# Substitutions in an antibody Fv against a NIL domain-containing protein

Target, a NIL domain-containing protein from Actinomycetota: MTTSQRLFVSFPEALVDRPMVYEIIKRFDVIPSIRRANVEEHSGWTILEISGEAQSIADSIAYLEELGCTVNQMEGDVLQG

Starting Fv, numbered sequentially along each chain: VH: EVQLLESGGGLVQPGGSLRLSCAVSGITDSFSIDNWVRQAPGKGLEWIGIITSFGELSYATWAKGRFTISRDNSKNTVYLQMNSLRAEDTAVYYCAREDVGGNFDYGMYLWGQGTLVTVSS VL: DIQMTQSPSSVSASVGDRVTITCQSSPSISSSGLSWYQQKPGKAPKLLIYEASSLQSGVPSRFSGSGSGTDFTLTISSLQPEDFATYYCGGEDPLRARITFGGGTKVEIK

Predicted starting complex, target first:
Amino acid sequence: MTTSQRLFVSFPEALVDRPMVYEIIKRFDVIPSIRRANVEEHSGWTILEISGEAQSIADSIAYLEELGCTVNQMEGDVLQG
Amino acid sequence: EVQLLESGGGLVQPGGSLRLSCAVSGITDSFSIDNWVRQAPGKGLEWIGIITSFGELSYATWAKGRFTISRDNSKNTVYLQMNSLRAEDTAVYYCAREDVGGNFDYGMYLWGQGTLVTVSS
Amino acid sequence: DIQMTQSPSSVSASVGDRVTITCQSSPSISSSGLSWYQQKPGKAPKLLIYEASSLQSGVPSRFSGSGSGTDFTLTISSLQPEDFATYYCGGEDPLRARITFGGGTKVEIK
């Protein structure tokens, strides 16, 4: 069954021009939504909401981390307050 | 309930420095985006910058280089370091938090009361 | 940084009037990055509308927001005595988390 996670993803300069969102769609069959972004010349971050099978989301996170991103799960999605 | 309280304002000479604090109290979200905003007397709101709970920053173009935002998660406090202050930096300085309980889109739902900085010789 | 041009700079109105305030962005921004704030003298701003049209909790339904792209509008359908204040739009750059406020609109009692 499909689930979703909200992720805070930061990326270094080497990845600023890399189409990482496209790559995770094609590789892992997930549906990402960009909720917020800050893309600068030398770095960036984005808030992604990724939907898909739980393992596909986990694989997407692992892929982004292997590329050099820092990925933080936003725990507020499960609990209010 | 989450509350924001700014402190550290006061009178400072031109060319001086000042660090403002924004203390966050109450039950807080696991993720936050905190803004600094200023308002000169009789003028409109002017955005300075943000810091996220993971330490990521963005600044207004005019503020970059003179103003630095930081946070200390152990104290649940956000800071604004202001250097090379000028008369035109005289303003009430607010911290403001963006809503995390629904959409992640722009919206400063929570504001402090502000702290006055006066830059005068 | 984006530009937010807010108009009018002031409006004189009576209780019960319909008041319309506009913000124009340059360049275009996402509706998700447009918010409206109310500020009374001596007080911090208060969020009214987020995502261009979504009403913040606790805000009366006489406030509404609309628009997209470059043109955004705040409407007060029937002005009340407590609505005399200054109103600001805030717009976020869709690719950089940088925010610009409009110049403000002072709503005064006639």

All structures and binding outcomes here were computed, not measured.

## Mutant 1

The mutant combining VH aspartate 29 to arginine and phenylalanine 104 to threonine was predicted to bind better than the starting design, and became the baseline. VH Thr104 gave up packing on target Arg6, Arg35 and Ile47, while VH Arg29 brushed the target loop around Asp77, where aspartate had made no lasting contact. The pose shifted, and VH residues 26–28 engaged target Val78–Gln80, perhaps repaying the lost packing.

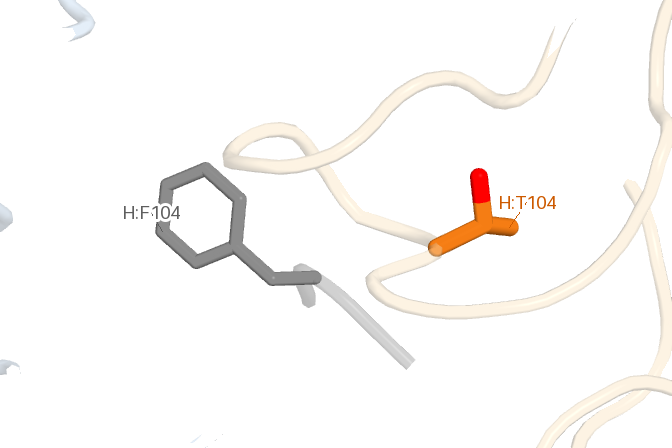
VH phenylalanine 104 to threonine, with the old binder overlaid on the new pose, the old side chain gray and the new orange; no target residue (otherwise blue) is close enough to appear. Dashes in these pictures mark polar contacts in a single prediction; only those that persist from model to model count as bonds in the text.

## Mutant 2

Against the baseline, VH arginine 97 to histidine likely tied on binding, and was not kept. Arginine had grazed target Gln80, whereas histidine packed against and hydrogen-bonded to target Asp77. Contacts lost elsewhere, from VH Ile33 to target Arg36 and VH Glu56 to target Ser10, may have cancelled that gain.

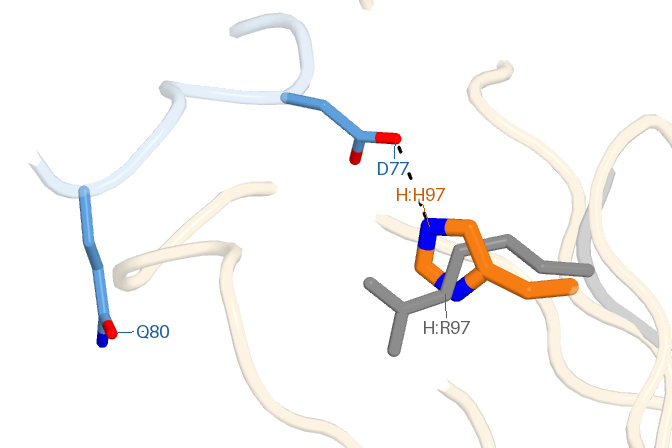
VH arginine 97 to histidine, with target Asp77 and Gln80.

## Mutant 3

With VH glutamate 56 to leucine, predicted affinity came out far behind, so glutamate stayed. It had rested against target Phe8 and Trp45 and hydrogen-bonded to Ser10. The site may prefer a polar tip, but the mutant gave no reliable structure to show why.

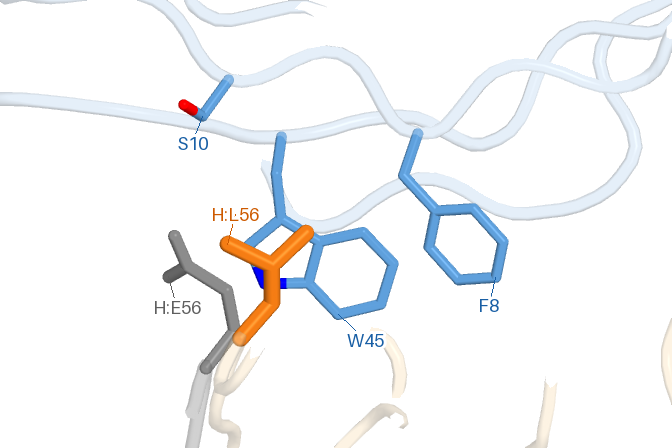
VH glutamate 56 to leucine, with target Phe8, Ser10 and Trp45.

## Mutant 4

Together, VH phenylalanine 31 to glutamate and glycine 102 to proline improved predicted affinity and entered the baseline. VH Phe31 had packed against target Phe8, Ile47 and Met74. Glutamate kept Met74 and hydrogen-bonded to the backbone of target Glu75 and Gly76, whose amides suit a carboxylate. Proline lay against target Met74 and Glu75, where glycine had only skimmed Arg6. Either substitution could have driven the gain.

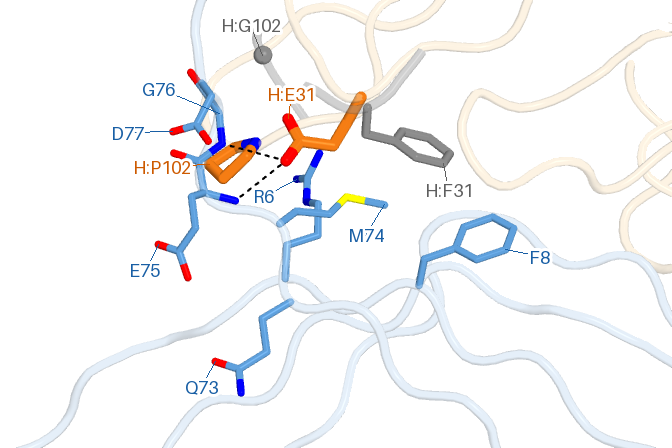
VH phenylalanine 31 to glutamate and glycine 102 to proline, with target Arg6, Phe8 and Gln73–Asp77.

## Mutant 5

VH serine 30 to aspartate, isoleucine 33 to valine, threonine 52 to serine and phenylalanine 54 to arginine jointly appeared highly detrimental to predicted binding, and were dropped. The original residues had touched target Asp77, Leu79, Arg36 and the patch around Phe8 and Trp45. Stripping nonpolar surface from that aromatic patch plausibly hurt, but no trustworthy pose emerged and no single substitution could be blamed.

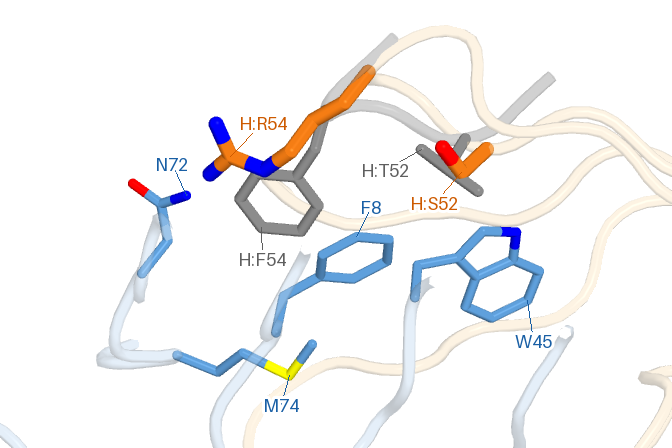
VH phenylalanine 54 to arginine and threonine 52 to serine, with target Phe8, Trp45, Asn72 and Met74.

## Mutant 6

The VH isoleucine 33 to leucine mutant was predicted to bind worse than the baseline, and was set aside. Both isomers leaned on target Arg36, but VH Ile50 lost its contact with target Trp45. Isoleucine's branching may have supported the neighbouring packing.

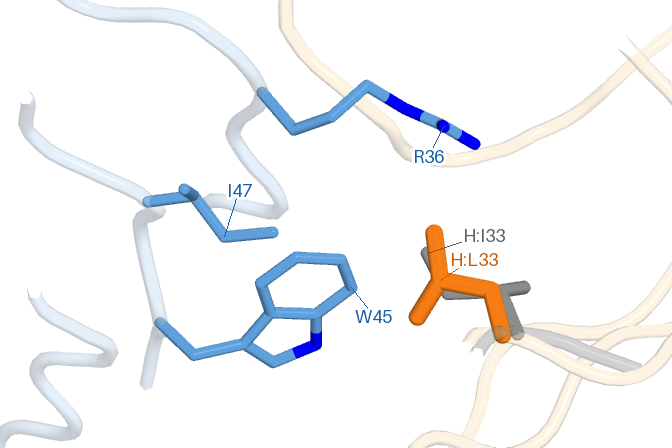
VH isoleucine 33 to leucine, with target Arg36, Trp45 and Ile47.

## Mutant 7

Reverting VH arginine 29 to aspartate likely lost on binding by a wide margin, so arginine remained. Its light contact with target Gly76–Val78 vanished, as did the hydrogen bonds from VH Glu31 to the target backbone. This target loop carries Glu75 and Asp77, so it probably favored a positive neighbour, even a loosely touching one.

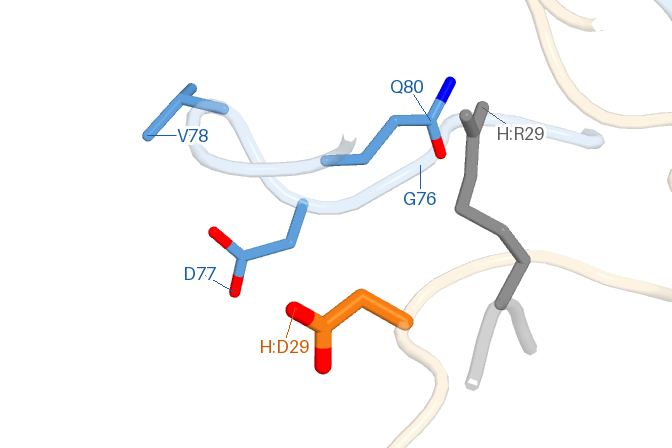
VH arginine 29 to aspartate, with target Gly76, Asp77, Val78 and Gln80.

## Mutant 8

With VH glycine 101 to glutamate and tyrosine 106 to serine, modelled affinity came out far behind, and neither was retained. VH Glu101 preserved the backbone hydrogen bond to target Arg6, but serine replaced neither tyrosine's packing nor its hydrogen bond with target Arg35. The missing ring was a plausible cause, though not an isolated one.

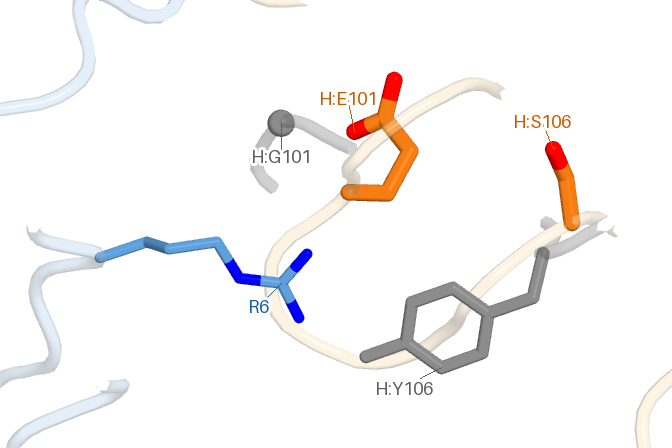
VH glycine 101 to glutamate and tyrosine 106 to serine, with target Arg6 and the old binder overlaid on the new pose.

## Mutant 9

VH glutamate 98 to aspartate plus VL leucine 95 to alanine weakened predicted affinity, leaving the baseline unchanged. The shorter residues kept, respectively, the salt bridge to target Arg36 and the backbone hydrogen bond to target Val39. Nearby, VH Val100 lost target Arg6 and Ile47, and VH Pro102 lost Met74. New contacts with target Arg35 and Arg36 apparently did not compensate.

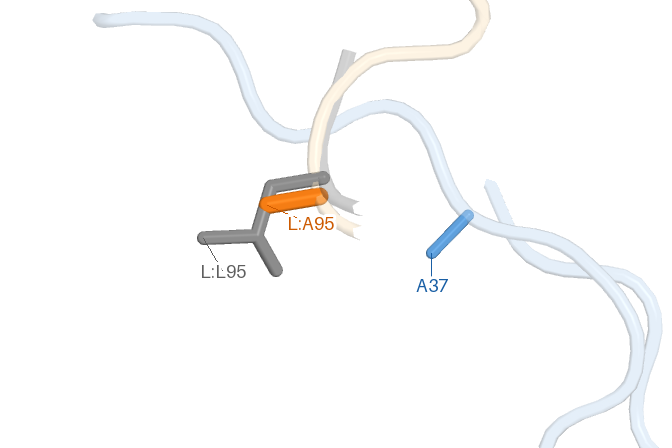
VL leucine 95 to alanine, with target Ala37.

## Mutant 10

VH serine 32 to tyrosine appeared beneficial to predicted binding and joined the baseline. Neither residue touched the target consistently. VH Ile27 gained packing against target Gln80, suggesting an indirect effect on the binder's loop, but the contacts explained little.

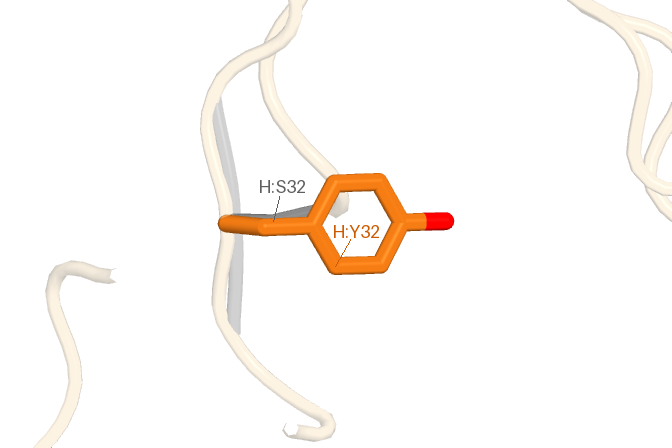
VH serine 32 to tyrosine, with no target residue near enough to draw.

## Mutant 11

For VH serine 53 to glutamine, computed binding was judged worse, and the baseline stood. Neither side chain held the target. Elsewhere, VH Phe54, Glu56 and Tyr106 lost contacts with target Met74, Ser10 and Arg35, respectively. Those losses may have outweighed new salt bridges from VH Asp105 to target Arg6 and Arg35.

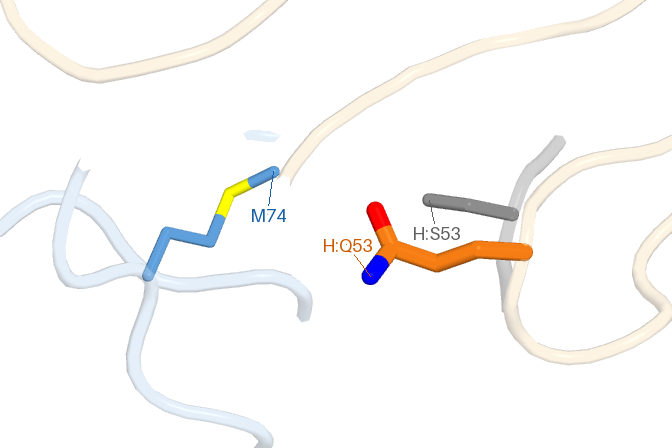
VH serine 53 to glutamine, with target Met74.

## Mutant 12

Against the baseline, VH isoleucine 50 to leucine with proline 102 to leucine likely lost on binding, and both were discarded. VH Leu50 only grazed target Trp45, against which isoleucine had packed. VH Leu102 kept proline's contact with target Glu75 but not Met74. Shape seemed to matter beyond hydrophobicity.

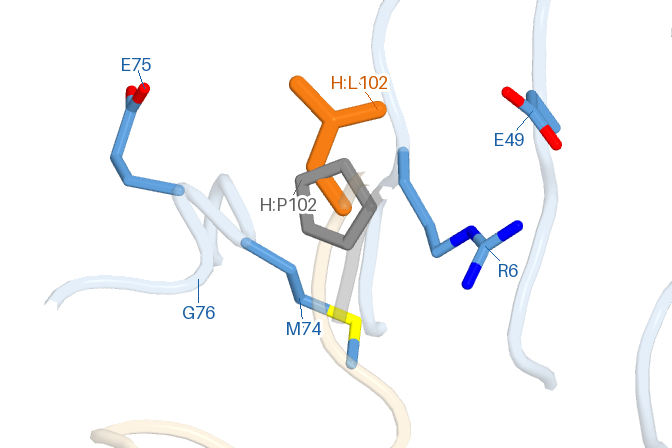
VH proline 102 to leucine, with target Arg6, Glu49 and Met74–Gly76.

## Mutant 13

With VH serine 30 to glycine, serine 53 to glutamine and tyrosine 106 to phenylalanine, plus VL proline 94 to valine, predicted affinity came out ahead. All four entered the baseline.

VH Gly30 exchanged serine's contacts with target Asp77 and Leu79 for backbone hydrogen bonds to Val78 and Gln80. VH Phe106 lost tyrosine's hydrogen bonds to target Arg6 and Arg35 but extended its packing from Arg35 to Arg36 and Ile47. VL Val94 packed against target Ile34 and Arg35 and formed a backbone hydrogen bond with Ala37, which proline, lacking an amide hydrogen, had merely brushed. VH Gln53, unfavorable alone, just reached target Gln80 and may have been a passenger.

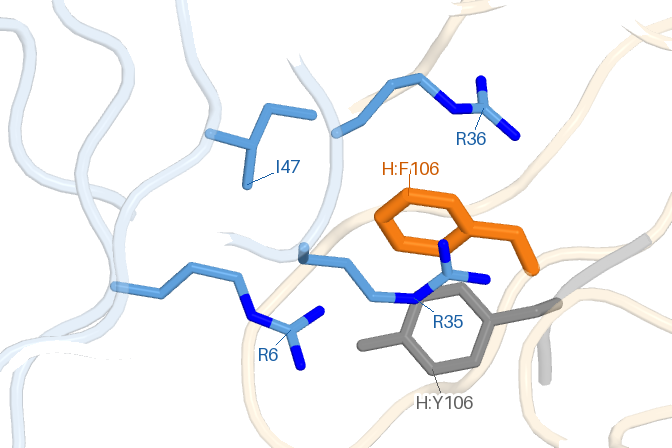
VH tyrosine 106 to phenylalanine, with target Arg6, Arg35, Arg36 and Ile47.

## Mutant 14

VH leucine 57 to methionine with phenylalanine 106 to leucine greatly weakened predicted affinity and was rejected. VH Met57 retained the backbone hydrogen bonds to target Asn38 and Trp45, whereas VH Leu106 let go of target Arg35, Arg36 and Ile47. As in mutant 8, this suggested a need for a flat ring, which can lie along arginine side chains.

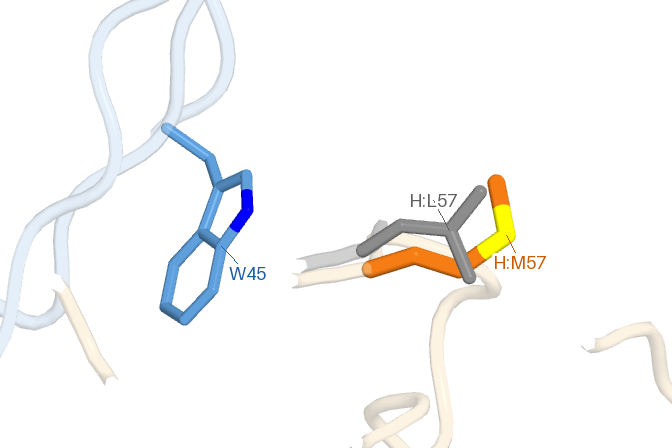
VH leucine 57 to methionine, with target Trp45.

## Mutant 15

VH threonine 28 to glycine, arginine 29 to asparagine, glycine 101 to histidine and proline 102 to leucine together appeared strongly detrimental to modelled binding, and none was kept. VH Gly28 lost threonine's faint contacts, VH Asn29 lost the packing on target Asp77, and VH Leu102 left target Met74–Gly76. VH His101 traded a hydrogen bond to target Arg6 for packing on Val78. A looser hold on the acidic loop probably contributed.

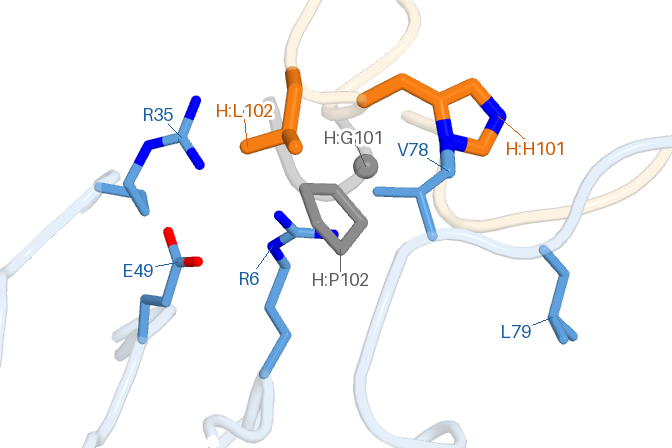
VH proline 102 to leucine and glycine 101 to histidine, with target Arg6, Arg35, Glu49, Val78 and Leu79 and the old binder overlaid on the new pose.

## Mutant 16

The VH valine 100 to leucine mutant was predicted to bind worse and was not adopted. Leucine kept the backbone hydrogen bond to target Arg6 but packed there instead of on Ile47. The pose shifted, and VH Arg29 and Glu31 lost contacts with the acidic loop, suggesting that the longer side chain fitted poorly.

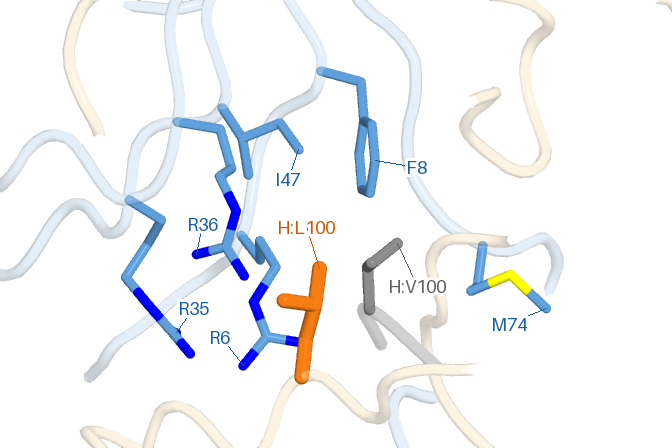
VH valine 100 to leucine, with target Arg6, Phe8, Arg35, Arg36, Ile47 and Met74.

## The final design and what the target wants

Mutant 13 was the best overall, with far better predicted binding than the start and a confidently modelled interface. It carried the substituted residues VH Arg29, Gly30, Glu31, Tyr32, Gln53, Pro102, Thr104 and Phe106, and VL Val94.

Final sequence: VH: EVQLLESGGGLVQPGGSLRLSCAVSGITRGEYIDNWVRQAPGKGLEWIGIITQFGELSYATWAKGRFTISRDNSKNTVYLQMNSLRAEDTAVYYCAREDVGPNTDFGMYLWGQGTLVTVSS VL: DIQMTQSPSSVSASVGDRVTITCQSSPSISSSGLSWYQQKPGKAPKLLIYEASSLQSGVPSRFSGSGSGTDFTLTISSLQPEDFATYYCGGEDVLRARITFGGGTKVEIK

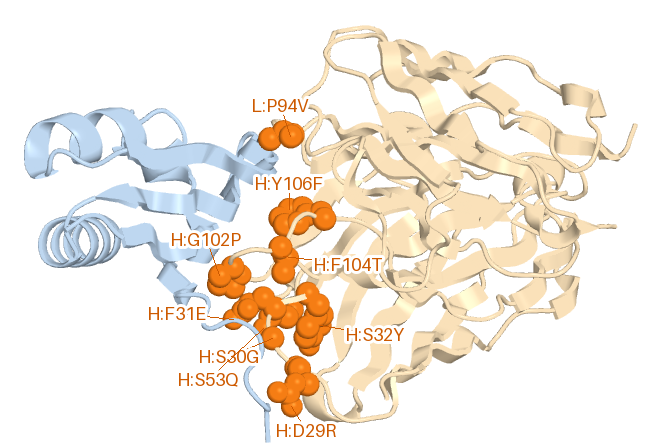
The final complex, with the target pale blue, the binder pale orange and side chains that differ from the start as orange spheres.

Along the target's acidic Met74–Gln80 loop, the predictions favored a positive side chain at VH 29 and, as a pair, a hydrogen-bond acceptor at VH 31 with proline at VH 102. Tyrosine at VH 32 helped without steady contact.

Around target Arg6, Arg35, Arg36 and Ile47, they favored an aromatic ring at VH 106 and beta-branched residues at VH 33 and 100. VH Glu98 and VL Glu92 supplied salt bridges to target Arg36, and the VL backbone paired with target Ala37. Over target Phe8 and Trp45, the favored designs kept VH Ile50, Thr52, Phe54 and Glu56.

The predictions argued against aspartate at VH 29 and leucine at VH 33, 56 or 100, each tested alone. Less directly, from combined substitutions, they also disfavored removing the ring at VH 106 or replacing VH Gly101 or Pro102.